Substitutions in a minibinder for a protein kinase C-like 1 domain

The target was the REM-1 domain of protein kinase C-like 1 from Candida albicans.

Target sequence: STSQPSQQQNPEQVVNDIRQKIEKERKIIQGFNDVKRNTNNPEVIQKWKSKIIESQSMIDYYQETMNKLTRQMQR

Starting binder sequence: QSAKELLKKAKNSFDNYPDVFTLEALREMFEDYKIIIRDNGGKKAGKAIKELEKHFAKVEKEKKKKDKAEKKKKKQ

The two are predicted to dock like this:
């Protein structure tokens, strides 16, 4: 046998939770891009650009975490 | 472009993703959509902003209810 009962949240559930967080952040970015696309006001554009960059950084972090967990699970 | 189109886009932002945004994010989007409509909506901007305010009041009330229910679940 290759797996044992876990005493905490199992890794598959954690990966699925992270995947859902990534999908949510992608939808957030889509909404922020729509706001930005609808204006030429530079102050509004810059605000939502900054928020998009923050969300993209969160996605990158979640993706890296998920990749590390997935590699550990493939032993 | 037109006030009517911008109002529709703002409503879609609030209605198409009901559980995606925090209350804080919704409020920021709302304030910026008012700026966008004011800047680009011409003579009809005032009417469109009033309609958006009416719609957002419902969105905000619903989100507050959901947040309160979520807090209650986590206390258990």
């Amino acid at each position: 046998s290759t797996s044992q009962p876990s005493q905490q949240q199992n890794p598959e559930q954690v990966v699925n939770d992270i995947r859902q967080k990534i999908e949510k952040e992608r939808k957030i970015i889509q909404g922020f891009n729509d706001v930005k696309r609808n204006t030429n006001n530079p102050e509004v554009i810059q605000k939502w650009k900054s928020k998009i960059i923050e969300s993209q950084s969160m996605i990158d972090y979640y993706q890296e975490t998920m990749n590390k967990l997935t590699r550990q699970m493939q032993r | 472009q037109s006030a009517k189109e911008l109002l529709k886009k703002a409503k879609n932002s609030f209605d198409n993703y009901p559980d995606v945004f925090t209350l804080e994010a919704l409020r920021e989007m709302f304030e910026d959509y008012k700026i966008i409509i004011r800047d680009n909506g011409g003579k009809k901007a005032g009417k469109a902003i009033k309609e958006l305010e009416k719609h957002f009041a419902k969105v905000e009330k619903e989100k507050k209810k959901k947040d309160k229910a979520e807090k209650k679940k986590k206390k258990q």

All structures and effects on binding here are a prediction model's estimates, not measurements.

The first candidate changed binder Ala25 to Gly, Lys68 to Ala and Lys71 to Ala. What this did to predicted binding, relative to the starting design, was reduce it greatly. None of the original residues had steadily touched the target, yet the binder could no longer be placed with confidence. Glycine may have destabilized helix 2, though its effect could not be separated from the helix 3 changes.

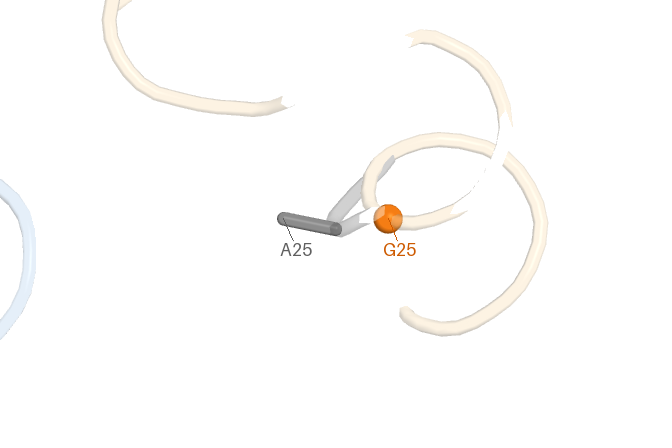
Binder Ala25 to Gly, with the old side chain gray and the new orange; target residues, blue in close-ups, are too distant to appear here. These views use one predicted model apiece and draw its polar contacts as dashes; the text follows the consensus of the predictions, so the two can differ.

Binder Asp15 to Asn and Phe21 to Leu came next. For binding to the target, the pair was predicted to be about neutral, and it was not kept. In the binder's loop, Phe21 had rested against target Ile28, Gly31 and Phe32, whereas the smaller leucine reached only Ile28. New packing of binder Val20 on target Lys24 and binder Met29 on target Gly31 may have compensated.

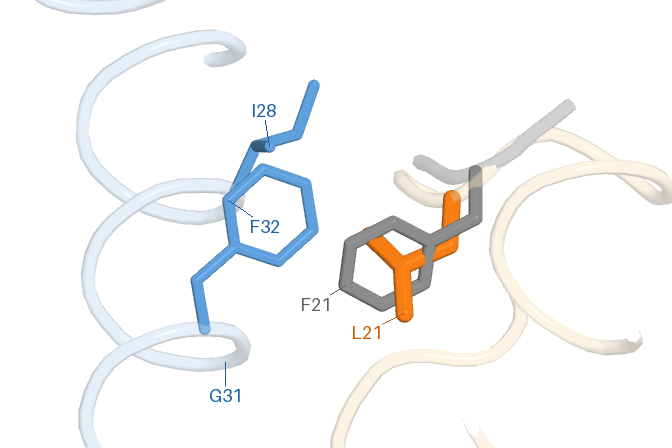
Binder Phe21 to Leu, with target Ile28, Gly31 and Phe32.

The computed effect of binder Asp19 to His with Glu28 to Asp was detrimental. Position 19 grazed target Lys24 either way. On helix 2, the shorter Asp28 retained the salt bridge to target Lys51 and packing against Trp48 but lost Lys47, suggesting that glutamate's reach was useful. Contacts also rearranged around target Lys24 and Lys27, leaving the cause uncertain.

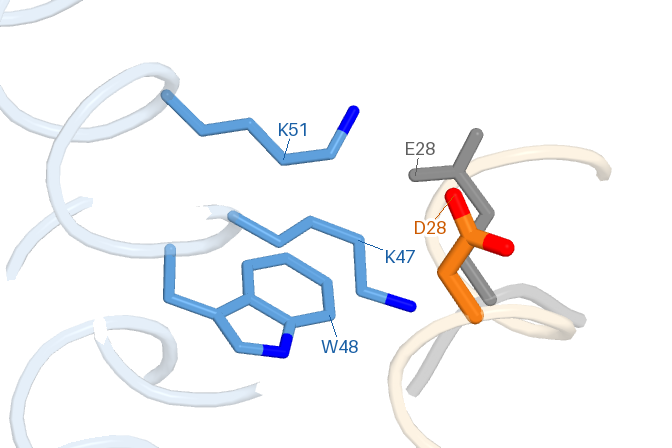
Binder Glu28 to Asp, with target Lys47, Trp48 and Lys51.

Predicted binding after binder Tyr17 to Leu alone: reduced. The helix 1 tyrosine had only brushed target Lys27 and Gln30, but with leucine no reliable complex emerged. A purely aliphatic side chain may have suited this polar patch poorly.

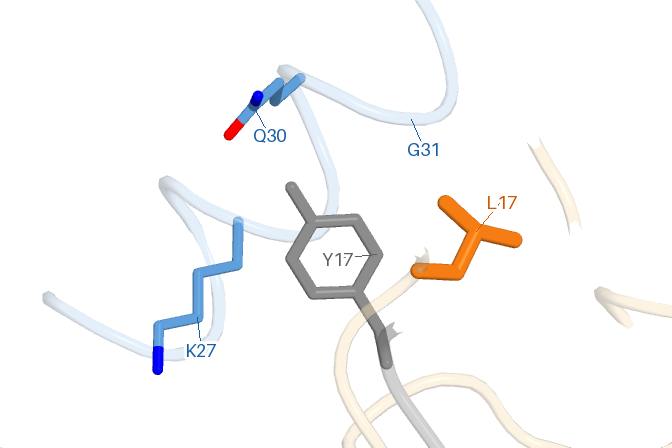
Binder Tyr17 to Leu, with target Lys27, Gln30 and Gly31.

Another candidate combined binder Tyr17 to Thr, Glu28 to Lys and Ile36 to Tyr. Relative to the starting design, still the best so far, it sharply reduced modelled binding. Its placement was uncertain. Lysine put a positive charge where glutamate had faced target Lys47 and Lys51, and tyrosine added bulk where isoleucine had met target Thr39. Any of the substitutions could have contributed.

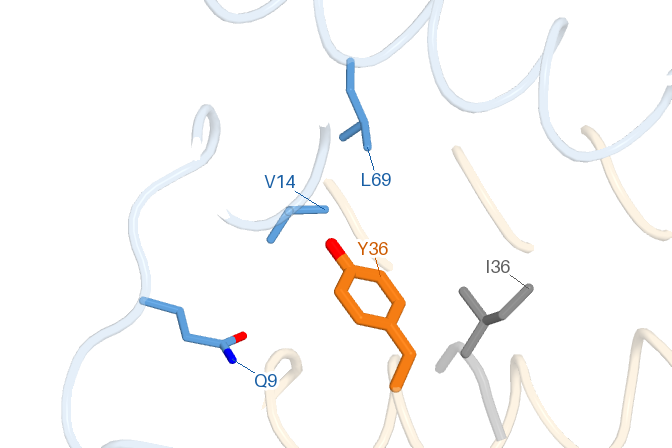
Binder Ile36 to Tyr, with the old binder overlaid on the new pose and target Gln9, Val14 and Leu69 drawn.

For predicted binding, binder Pro18 to Ala with Phe21 to Leu was beneficial, and both were carried forward. Leu21 held target Ile28 and Phe32 while giving up Gly31, and binder Val20 gained target Lys24. Position 18 made no lasting contact before or after. Since leucine had been neutral in its earlier pairing, removing a proline from helix 1 plausibly helped seat the nearby loop.

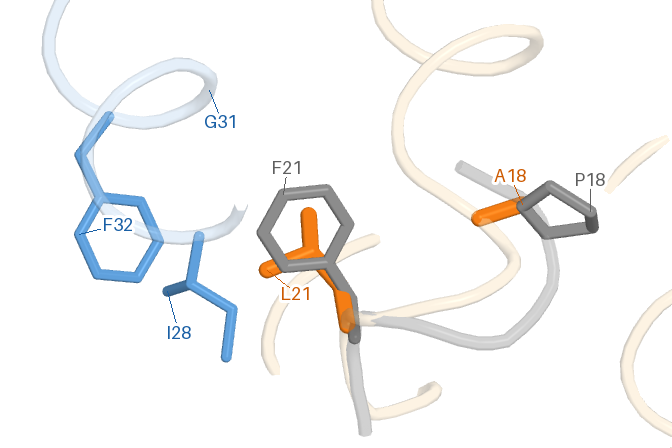
Binder Phe21 to Leu and Pro18 to Ala, with target Ile28, Gly31 and Phe32.

The effect of binder Asp39 to Glu with Ala57 to Lys on computed binding was favorable, and this became the best design so far. Glu39 preserved the hydrogen bond to target Asn41 and also packed against it, presumably through its extra methylene. Position 57 on helix 3 stayed out of steady contact, although an indirect contribution remained possible.

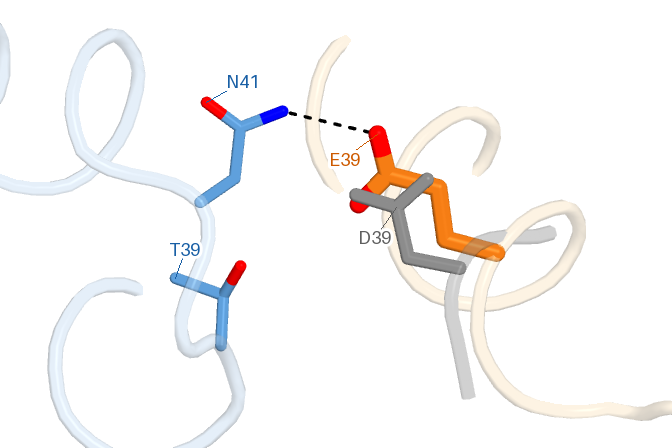
Binder Asp39 to Glu, with target Thr39 and Asn41.

Expected binding after binder Leu21 to Tyr, Lys44 to Glu and Asp67 to Glu: greatly reduced. Tyr21 kept leucine's packing partners and hydrogen bonded to the backbone of target Ile28, Gly31 and Phe32. However, binder Lys9 and Ile36 lost contacts with target Asn38, and binder Asp19 lost its salt bridge to target Lys27. Accommodating the hydroxyl may have strained the wider interface, or the helix 3 substitutions may have acted from a distance.

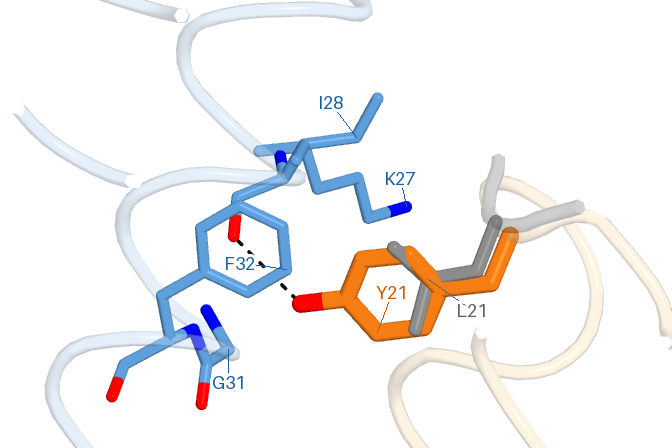
Binder Leu21 to Tyr, with target Lys27, Ile28, Gly31 and Phe32.

What binder Leu21 to Met with Met29 to Ala did to predicted binding was lower it far below the best design so far. Met21 left target Ile28 and stretched across Gly31, Phe32, Val35 and Trp48, the last two also touched by binder position 29 before and after. The binder shifted, gaining some contacts but losing helix 1 links to target Lys27 and Asn38. Methionine may have slid into space opened by the alanine.

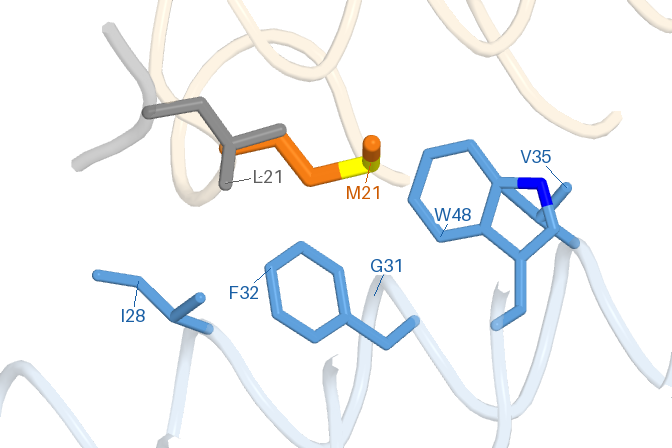
Binder Leu21 to Met, with target Ile28, Gly31, Phe32, Val35 and Trp48.

The next candidate carried binder Phe14 to Leu, Leu21 to Phe and Ala25 to Gly. For modelled binding, the set was detrimental. Phe21 regained target Gly31, and position 14 remained off the interface. Target Trp48, however, lost its light touch with binder position 25 and its packing with binder Glu28 and Met29. Uncovering that large ring was a plausible cost, as was losing the salt bridge to target Lys27.

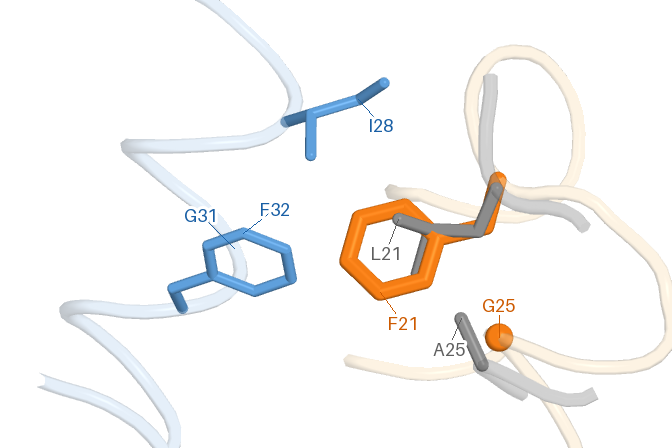
Binder Leu21 to Phe and Ala25 to Gly, with target Ile28, Gly31 and Phe32.

The predicted effect of binder Ile36 to Val with Ala48 to Tyr was roughly neutral, so neither was retained. Valine kept target Thr39 but no longer reached Asn38, which met binder Leu6 instead, perhaps offsetting this and other lost contacts. Binder Tyr48 found no steady partner on the target.

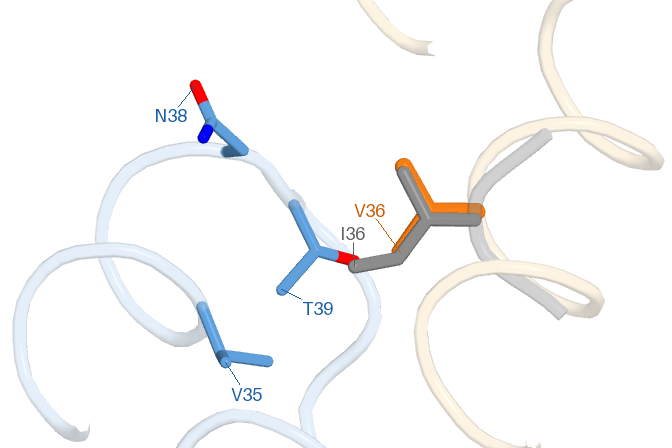
Binder Ile36 to Val, with target Val35, Asn38 and Thr39.

Computed binding after binder Tyr17 to His, Ala25 to Glu and Met29 to Ala: slightly improved, and all were carried forward. Like the tyrosine in the preceding best design, His17 lay against target Gln30 and Gly31 and hydrogen bonded to Asp34, though it packed less widely. Glu25 reached target Phe32, while Ala29 kept target Trp48 and released Val35. Binder Ser13 and Tyr33 gained contacts with target Asp34, as polar links to target Lys27 and Asn38 disappeared. The longer side chain at 25 may have made up for the shorter one at 29.

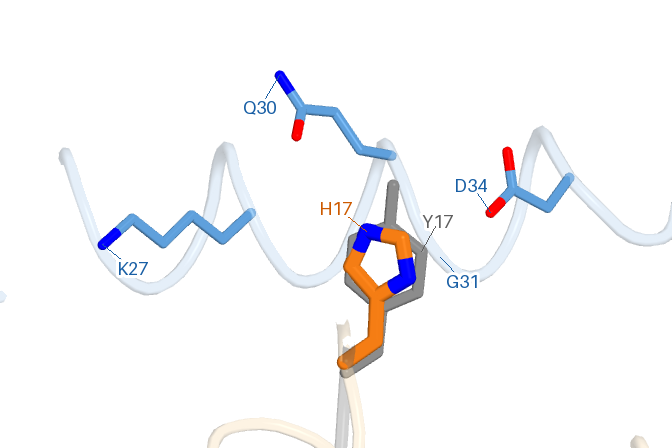
Binder Tyr17 to His, with target Lys27, Gln30, Gly31 and Asp34.

Relative to that design, binder Ser13 to Ala, His17 to Phe and Ala29 to Phe cut predicted binding severely. No dependable bound arrangement was found. The first two substitutions removed groups that had hydrogen bonded to target Asp34, and the third put a bulky ring where alanine had met target Trp48. Lost polarity, crowding or both could have been responsible.

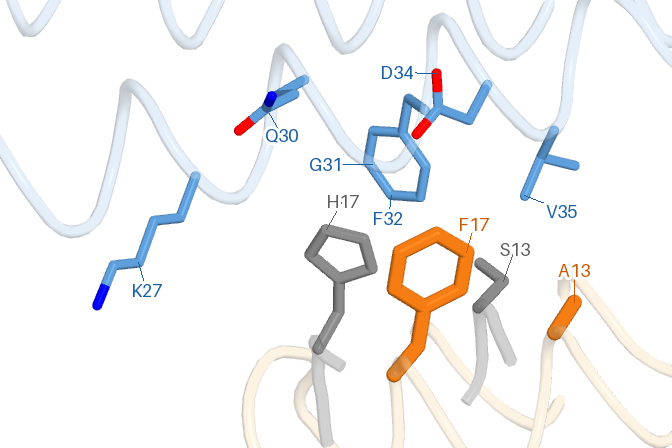
Binder His17 to Phe and Ser13 to Ala, with target residues including Gln30, Gly31 and Asp34.

For expected binding, binder Glu25 to Tyr, Tyr33 to His and Glu39 to Tyr were together strongly detrimental. The complex was too uncertain to read new contacts from. The old residues had engaged target Phe32, Asp34, Val35 and Asn41, so much of helix 2's binding face changed at once, and no single cause could be identified.

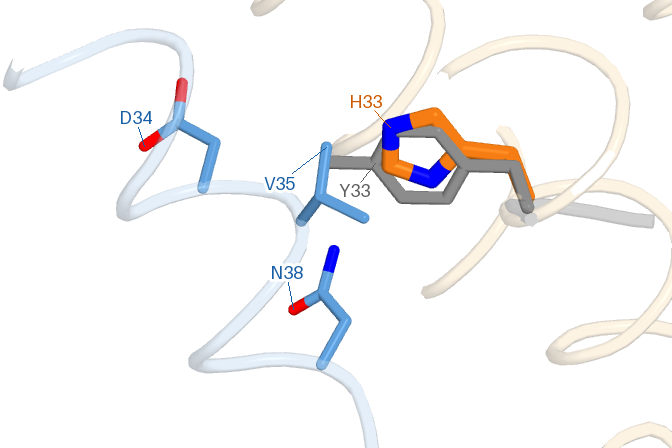
Binder Tyr33 to His, with target Asp34, Val35 and Asn38.

The effect of binder Leu21 to Met alone on predicted binding was slightly favorable, and it was kept. Leucine had touched target Ile28 and Phe32, and methionine touched only Phe32, so the contacts did not explain the gain. Met21 with Ala29 had fared badly before binder His17 and Glu25 were present, suggesting that one or both made the pairing workable.

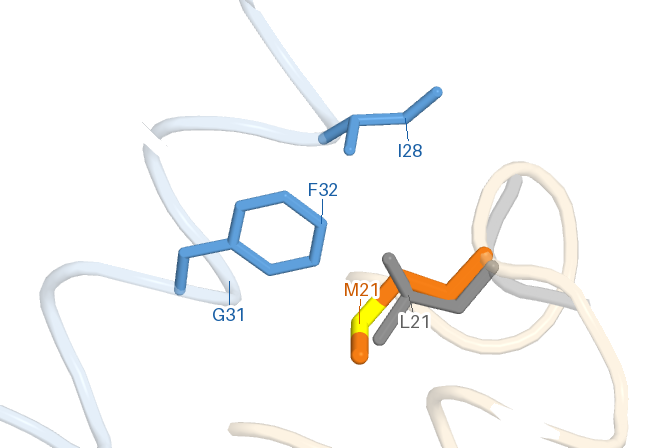
Binder Leu21 to Met, with target Ile28, Gly31 and Phe32.

That candidate was the best overall, with a confidently modelled interface and far better predicted binding than the start. Its net substitutions were Tyr17 to His, Pro18 to Ala, Phe21 to Met, Ala25 to Glu, Met29 to Ala, Asp39 to Glu and Ala57 to Lys.

Final binder sequence: QSAKELLKKAKNSFDNHADVMTLEELREAFEDYKIIIRENGGKKAGKAIKELEKHFKKVEKEKKKKDKAEKKKKKQ

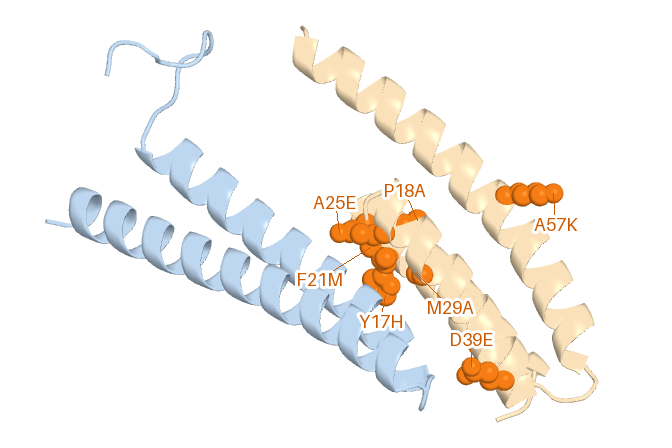
The final complex, with the target pale blue, the binder pale orange and side chains that differ from the start as orange spheres.

The predictions favored a binder that covered the target's exposed hydrophobic residues: Val20 against target Ile28, methionine or leucine at 21 and Glu25 against target Phe32, a small Ala29 against target Trp48, and Tyr33 against target Val35. Aliphatic Leu6 and Ile36 extended that cover over target Asn38 and Thr39.

Around this patch, they favored polar partners: Ser13 and His17 near target Asp34 and Gln30, acidic Glu28 and Asp32 facing the target's Lys47 and Lys51 patch, and Glu39 reaching target Asn41. Alanine in place of binder Pro18 also accompanied a gain. They disfavored leucine at binder position 17 and, with less certainty because the substitutions came in groups, glycine at 25, tyrosine at 21, a shorter or positive residue at 28, new aromatic bulk along helix 2, and loss of the hydrogen bonds to target Asp34.